Target, the vesicle-fusing ATPase of Jatropha curcas: MGPMLMSSYVDESKHSLRKLFDDATNDYKKYGDQSPLHMIIFDEIDSFTQGSGIVHQLFGMIDDVNACNNIFIIGTTSRMDLVDESLLRPGRLDLRIEIGIPNEKGRVNILKIHTQRMNHCGLLHSDVNLEQIASMTVGWTGAELASAVNSALSHAIVRADPNMLGQVNKKQIRVKQADFLHGVRVSIHDK

Starting design, a 64-residue minibinder: EEPKQIENADDAEEVREFLDEFIEDFSDKNARRVLRVLRSLVREADASDGGAVILIFIRRRRRR

Modelled complex:
Amino acid sequence: MGPMLMSSYVDESKHSLRKLFDDATNDYKKYGDQSPLHMIIFDEIDSFTQGSGIVHQLFGMIDDVNACNNIFIIGTTSRMDLVDESLLRPGRLDLRIEIGIPNEKGRVNILKIHTQRMNHCGLLHSDVNLEQIASMTVGWTGAELASAVNSALSHAIVRADPNMLGQVNKKQIRVKQADFLHGVRVSIHDK
Amino acid sequence: EEPKQIENADDAEEVREFLDEFIEDFSDKNARRVLRVLRSLVREADASDGGAVILIFIRRRRRR
């Protein structure tokens, strides 16, 4: 069996949580530095209620594997304010990566990611200026930018096939800057 | 002790560079698997309506 990648779907079972940590420590006892890497992922780690017994058990188990070098633990959250501070102390989940509200440069990069397939397929018109779209979307999340890109594509499709007959070859569609401006306008209106 | 952090990580390569000192002992296979997981988490964060935070525990300290 190759290296383990475990996605922990949090069920708050103490037995299931302990098993994940025991599997890692048992492998470390058996193989030492040759142990496969154990990855434990807690989606929405803020679901562990602050001050609860399960939180106390979690950071206790993290402390217990402090000597092992075969474990990699990840917690994700959109509510950092709800995460129990004891989980964040040095020696626990003490490396922090924020995927925050993007600045203008970050919004350009996000727009490039969401238009990458269009660009590779030659679907973007030469008038497309993603820097302009980024400058208009201060405070927008990546999800909002993705929505605006999807709206722009839909607008271009409707423009190319206004009767919705389904006869347009998608490779013939050109998404223009005006389509992106429409996508931004629609998203602002929904706010 | 001060937590190590990145604000506004743009992609998994930036996250990997942040983690370099902690994963330098990993085999190429394990490093690629960590990066694959992080790419997945960054994509999932892009779908959220607010910022997302990734919190990591790793005990791959060199003894020297």
């Amino acid at each position: 069996m190759g290296p383990m990648l475990m996605s922990s779907y949090v069920d708050e079972s103490k037995h299931s949580l302990r098993k994940l940590f025991d599997d890692a420590t048992n492998d470390y006892k058996k193989y030492g530095d040759q142990s496969p890497l154990h990855m434990i992922i807690f989606d929405e780690i803020d679901s562990f209620t602050q001050g609860s017994g399960i939180v106390h058990q979690l950071f206790g188990m993290i402390d217990d594997v402090n000597a092992c070098n075969n474990i990699f633990i990840i917690g994700t959250t959109s509510r950092m304010d709800l995460v129990d501070e004891s989980l964040l102390r040095p020696g626990r989940l003490d490396l922090r990566i924020e995927i925050g509200i993007p600045n203008e440069k970050g919004r350009v990069n996000i727009l490039k990611i969401h238009t990458q397939r269009m660009n590779h397929c030659g679907l973007l018109h030469s008038d497309v200026n993603l820097e302009q779209i980024a400058s208009m979307t201060v405070g927008w999340t990546g999800a909002e930018l993705a929505s605006a890109v999807n709206s722009a594509l839909s607008h271009a499709i409707v423009r190319a096939d206004p009767n919705m007959l389904g006869q347009v070859n998608k490779k013939q569609i050109r998404v223009k800057q005006a389509d992106f401006l429409h996508g931004v306008r629609v998203s602002i209106h929904d706010k | 002790e001060e937590p190590k952090q990145i604000e506004n990580a743009d992609d998994a390569e930036e996250v990997r560079e942040f983690l370099d000192e902690f994963i330098e002992d990993f085999s190429d296979k394990n490093a690629r698997r960590v990066l694959r997981v992080l790419r997945s988490l960054v994509r999932e964060a892009d779908a959220s309506d607010g910022g997302a935070v990734i919190l990591i525990f790793i005990r791959r300290r060199r003894r020297r």

The site centres on two largely hydrophobic target strands, I71 to T77 and L95 to I99. The binder's second strand hydrogen-bonds to the backbones of both, its first strand pairs with target R96 and E98, and its two helices cover nearby side chains. All structures and binding effects here are computed, not measured, and may be mistaken. Replacements always refer to the binder, and each candidate is compared with the working design, the best so far.

## Candidate 1

Q: What do L41I, A52V and F57W do together?

A: Computed binding goes down. On the binder's second strand, W57 keeps most of phenylalanine's contacts and hydrogen-bonds to the target G91 backbone. However, binder I41 in the second helix loses target T76, and the first strand loses some pairing, which may outweigh that gain.

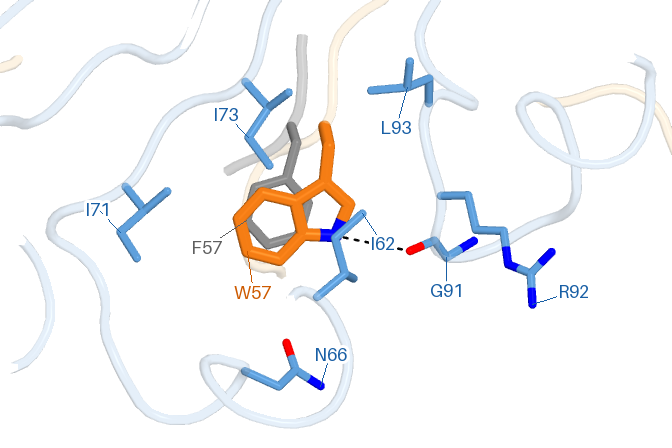
F57W beside target I62, I73, G91 and L93, with the old side chain gray, the new one orange and target residues blue. In every panel, a dashed line is a polar contact in that particular model; some don't hold up in repeat predictions, and the text doesn't count them.

## Candidate 2

Q: How does the binder respond to R33K, A47E and I56R?

A: The modelled interaction gets much weaker, and no reliable complex emerges. Binder I56, on the second strand, normally lies against target F72 and L95. Burying a charge there is a plausible cause, though the two helix replacements may contribute.

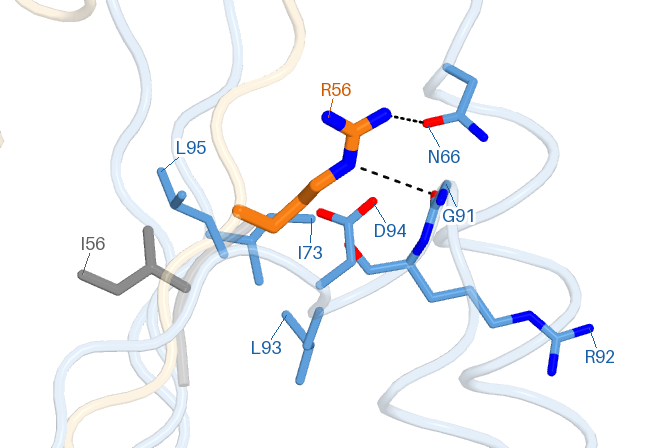
I56R near target I73, L93, D94 and L95.

## Candidate 3

Q: What follows from F18T, L55V and I58F?

A: Computed binding drops sharply, leaving the binder's placement uncertain. In the working design, binder F18 covers target I97, binder L55 reaches target M80, L88 and L93, and binder I58 meets target F72. Shrinking the first two probably removes useful hydrophobic packing.

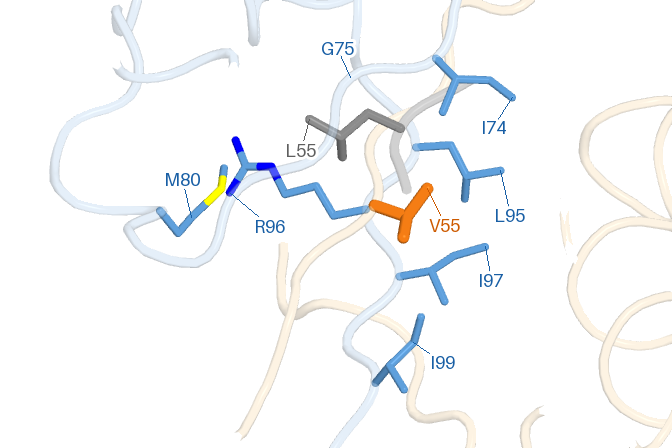
L55V among target G75, M80 and R96.

## Candidate 4

Q: What happens with A9L in the first strand and K29R and E44R in the second helix?

A: A much weaker modelled interaction results. Binder R44 gains a salt bridge to target D43, but binder L9 trades a backbone hydrogen bond with target E98 for packing against target I99. The binder shifts and loses further first-strand pairing, for which the new contacts apparently cannot compensate.

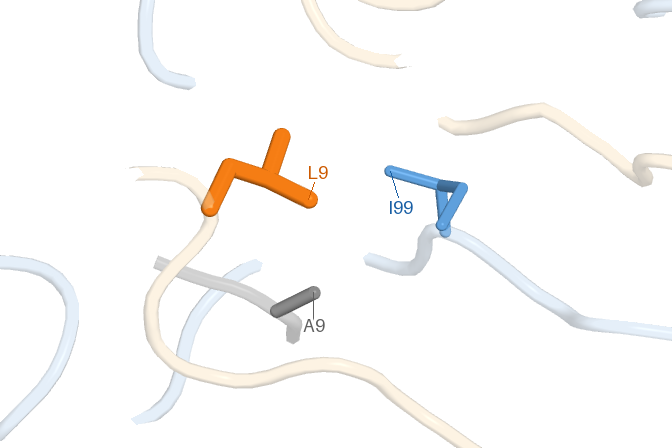
A9L beside target I99, with the old binder overlaid on the new pose.

## Candidate 5

Q: How do the helix replacements L19K, R33H and D46E fare?

A: They lower computed binding. Binder K19 gives up leucine's light contact with target F72 and L95, a surface ill suited to charge. Binder H33 touches target L5 but lacks arginine's hydrogen bond to the target M4 backbone. Either loss could matter, while binder E46 stays as peripheral as the aspartate.

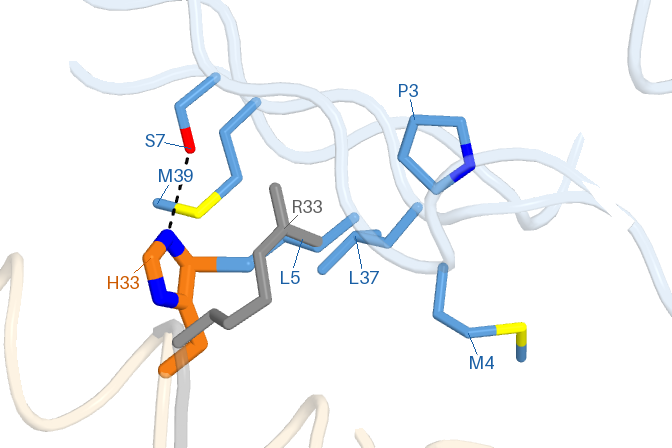
R33H near target P3, M4 and L5.

## Candidate 6

Q: What do A45L and D46F, neighbours in the second helix, change?

A: Computed binding goes up, and both enter the working design. Binder L45 keeps target I99 and adds target T76. Where aspartate only grazes the surface, binder F46 rests against target I99, P102 and I110. Covering this nonpolar patch probably helps, though the two replacements cannot be credited separately.

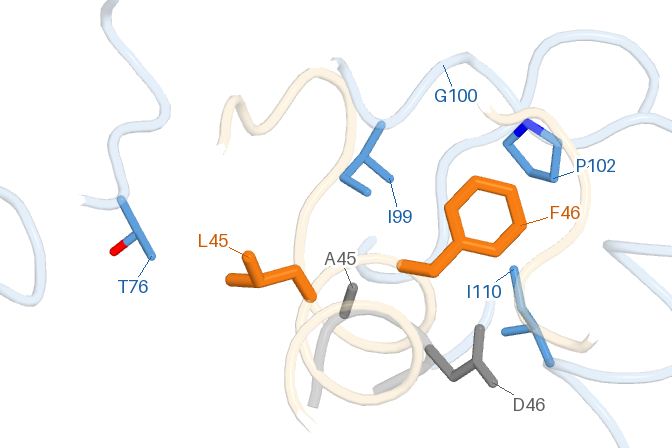
D46F and A45L beside target T76, I99, P102 and I110, with the old binder overlaid on the new pose.

## Candidate 7

Q: What is the effect of A47D with F57L?

A: The modelled interaction weakens. Binder L57 keeps its backbone bond to target I73 but no longer reaches target I62, V65, N66 or G91, suggesting an underfilled pocket. In the second helix, binder D47 exchanges contacts with target I113 and H114 for a backbone bond to target A143.

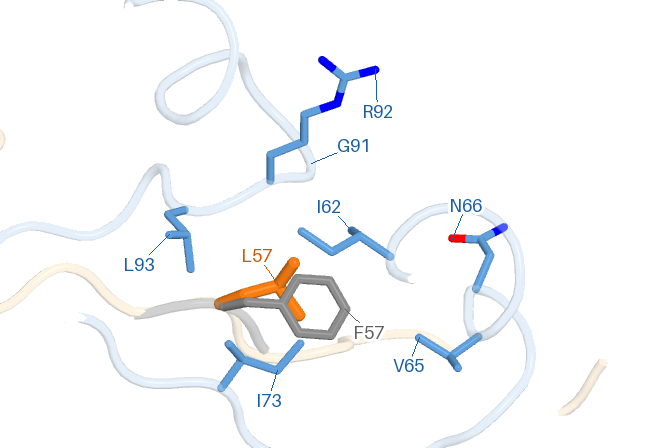
F57L among target I62, V65, I73 and L93.

## Candidate 8

Q: Where do L41E, F46Y and V53I take the design?

A: Computed binding falls steeply. Binder Y46 and I53 retain their predecessors' contacts, so suspicion falls on binder E41. It hydrogen-bonds to target Y9, but gives up packing against target I74 and brings a negative charge close to target D43.

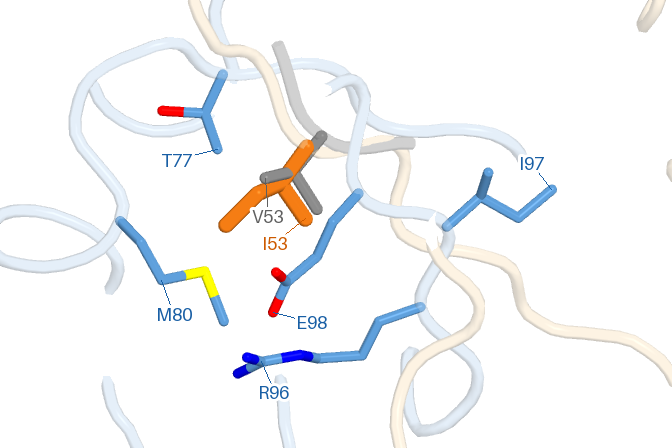
V53I beside target T77, M80 and E98.

## Candidate 9

Q: What comes of N8D, V34I and R59K?

A: Computed binding stays about level, and the working design is unchanged. Binder D8 adds a salt bridge to target K105, binder I34 adds contact with target L37, and binder K59 hydrogen-bonds to the target V65 backbone. Losses elsewhere, including the bond from binder D10 to target N109, may cancel these gains.

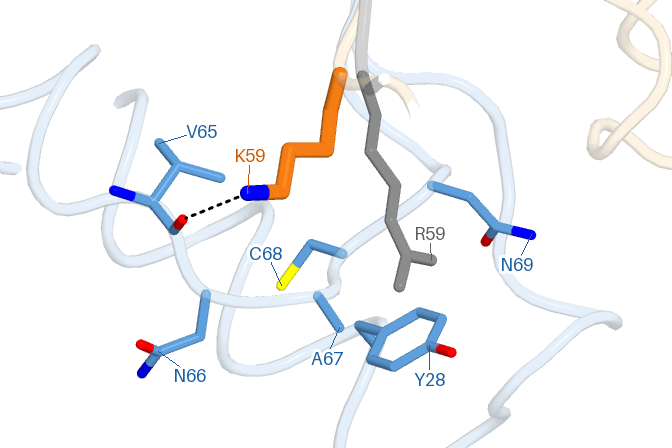
R59K near target V65, N66, C68 and N69.

## Candidate 10

Q: How do F18L, L38R and A52D affect the complex?

A: The modelled interaction becomes far weaker, with no dependable placement. In the working design, binder L38 lies against target F72 and I74, and binder A52, in a loop, meets target I99. Charges probably suit neither hydrophobic spot, and shrinking binder F18 may also uncover target L95 and I97.

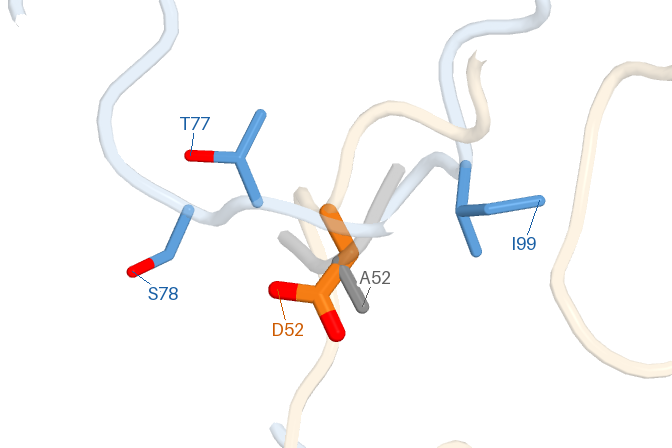
A52D near target T77, S78 and I99.

## Candidate 11

Q: What happens with N8R, V34A and S48I?

A: Computed binding goes down a long way. The binder shifts, and its R8 leaves target G106 and N109 for target G100. Binder A34 still reaches target F72, while binder I48 only brushes target A143. A disturbed first strand may be responsible, but it also gains backbone bonds, so the contacts give no clear explanation.

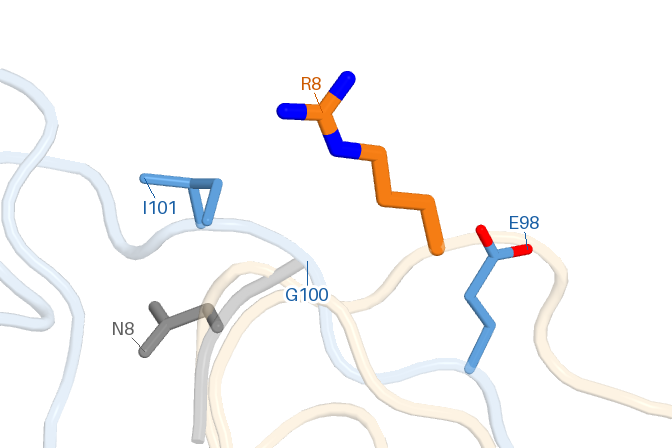
N8R near target E98, G100 and I101, with the old binder overlaid on the new pose.

## Candidate 12

Q: What do V42A and F57N do?

A: They weaken the modelled interaction. Binder N57 hydrogen-bonds to target N66, G91 and R92 but loses packing against target V65, I73 and L93. In the second helix, binder A42 nearly loses target I99. The new polar bonds seem a poor exchange for hydrophobic burial.

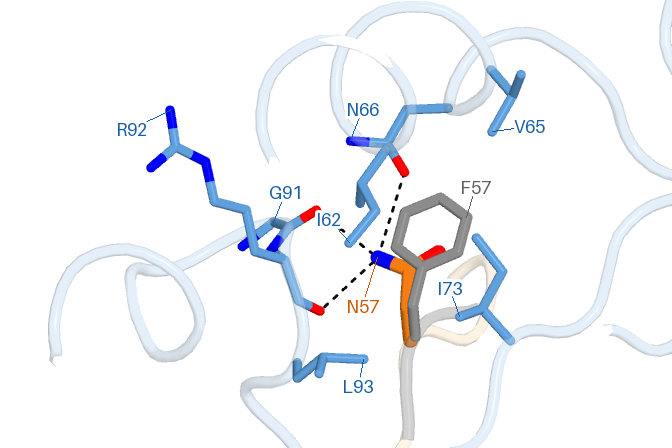
F57N among target I62, N66, G91 and R92.

## Candidate 13

Q: How does the combination N30D, F46L and R59E fare?

A: The modelled interaction gets stronger, and all three carry forward. Binder D30 still touches target L37, and binder L46 keeps target I99 and P102. Binder E59, in the tail, trades target A67 and C68 for target N66, while binder I6 regains a backbone bond to target R96. These modest rearrangements do not clearly explain the gain.

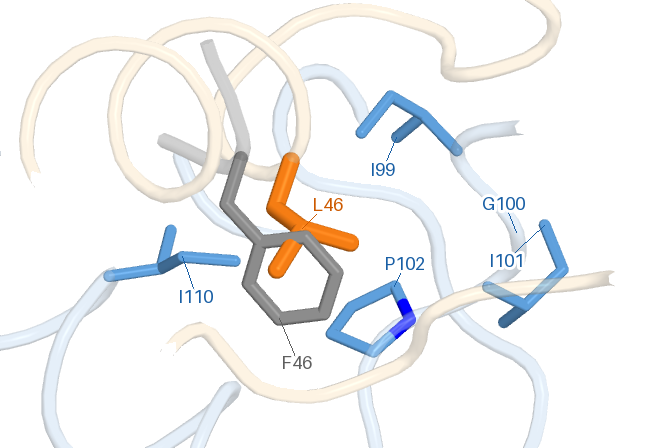
F46L beside target I99, P102 and I110.

## Candidate 14

Q: What follows from E7L in the first strand, with D10S and D11S in the next loop?

A: Computed binding rises, making this the working design. Unlike glutamate, binder L7 pairs with the backbone of target R96 and E98 and covers target I97. Binder Q5 takes over the contacts of binder K4, suggesting that the strand slides by one residue. Binder S10 adds a hydrogen bond to the target I101 backbone, while binder S11 stays peripheral. No replacement's share is isolated.

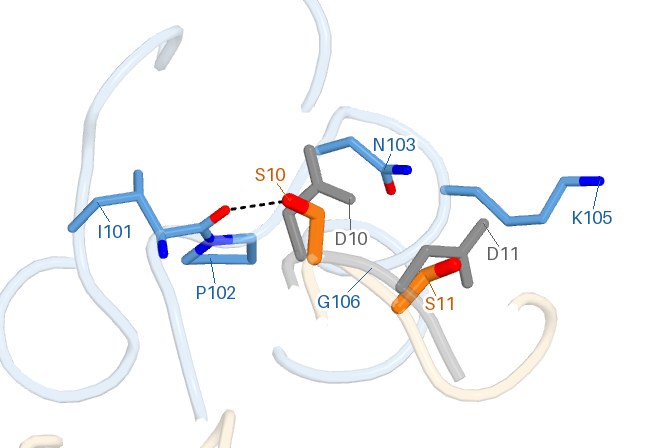
D10S and D11S near target I101, P102, N103 and G106.

## Candidate 15

Q: What is the effect of L7I, S10Q and F18M?

A: Computed binding goes down. Binder Q10 and M18 keep broadly similar contacts, but binder I7 loses the pairing with target R96 and E98 and the packing against target I97. Isoleucine branches closer to the backbone than leucine and may fit this strand alignment less well.

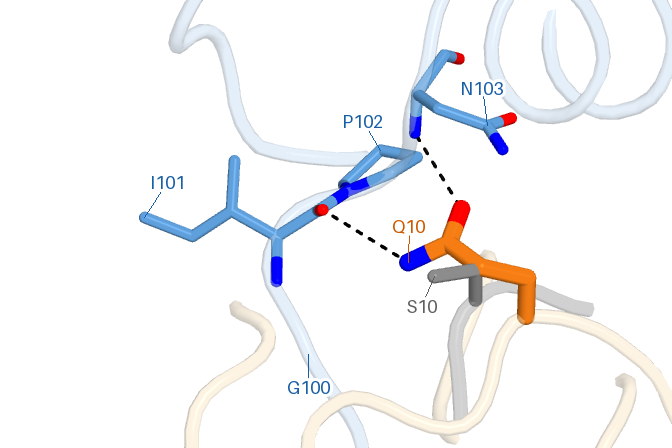
S10Q beside target I101, P102 and N103.

## The resulting design

Candidate 14 is the best overall, with far stronger predicted binding than the start. It carries E7L, D10S, D11S, N30D, A45L, D46L and R59E.

Its sequence: EEPKQILNASSAEEVREFLDEFIEDFSDKDARRVLRVLRSLVRELLASDGGAVILIFIERRRRR

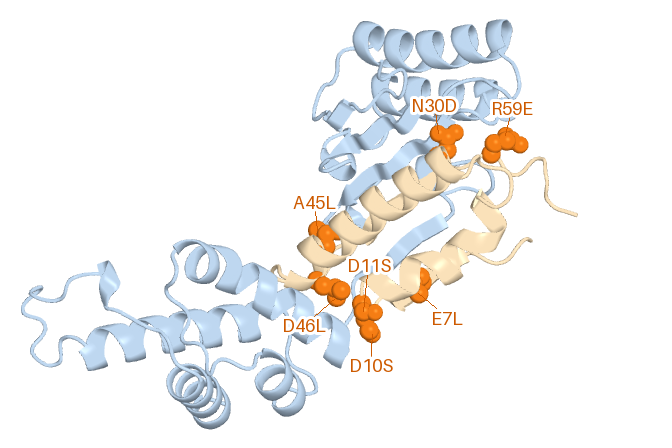
The final complex, with the target pale blue, the binder pale orange and side chains that differ from the start as orange spheres.

## What this target wants

The predictions favor backbone pairing surrounded by hydrophobic packing, though grouped replacements make each position's preference an inference. The binder's second strand, V53 to F57, forms the core, with nonpolar side chains at 55 and 56. Phenylalanine at 57 suits the pocket around target I62, V65 and L93, since candidates with tryptophan, leucine or asparagine there all have lower computed binding.

Along target R96 to N103, the favored binder has leucine at 7, a small residue at 9 and serine at 10. Its helices supply an aromatic ring at 18 for target I97, nonpolar residues at 38 and 41 for target I74, and more at 42, 45 and 46 for target I99.

The predictions argue against charges at binder positions 38, 41, 52 and 56, smaller side chains at 18, 55 and 57, and added salt bridges or hydrogen bonds that come at the cost of strand pairing or hydrophobic contact.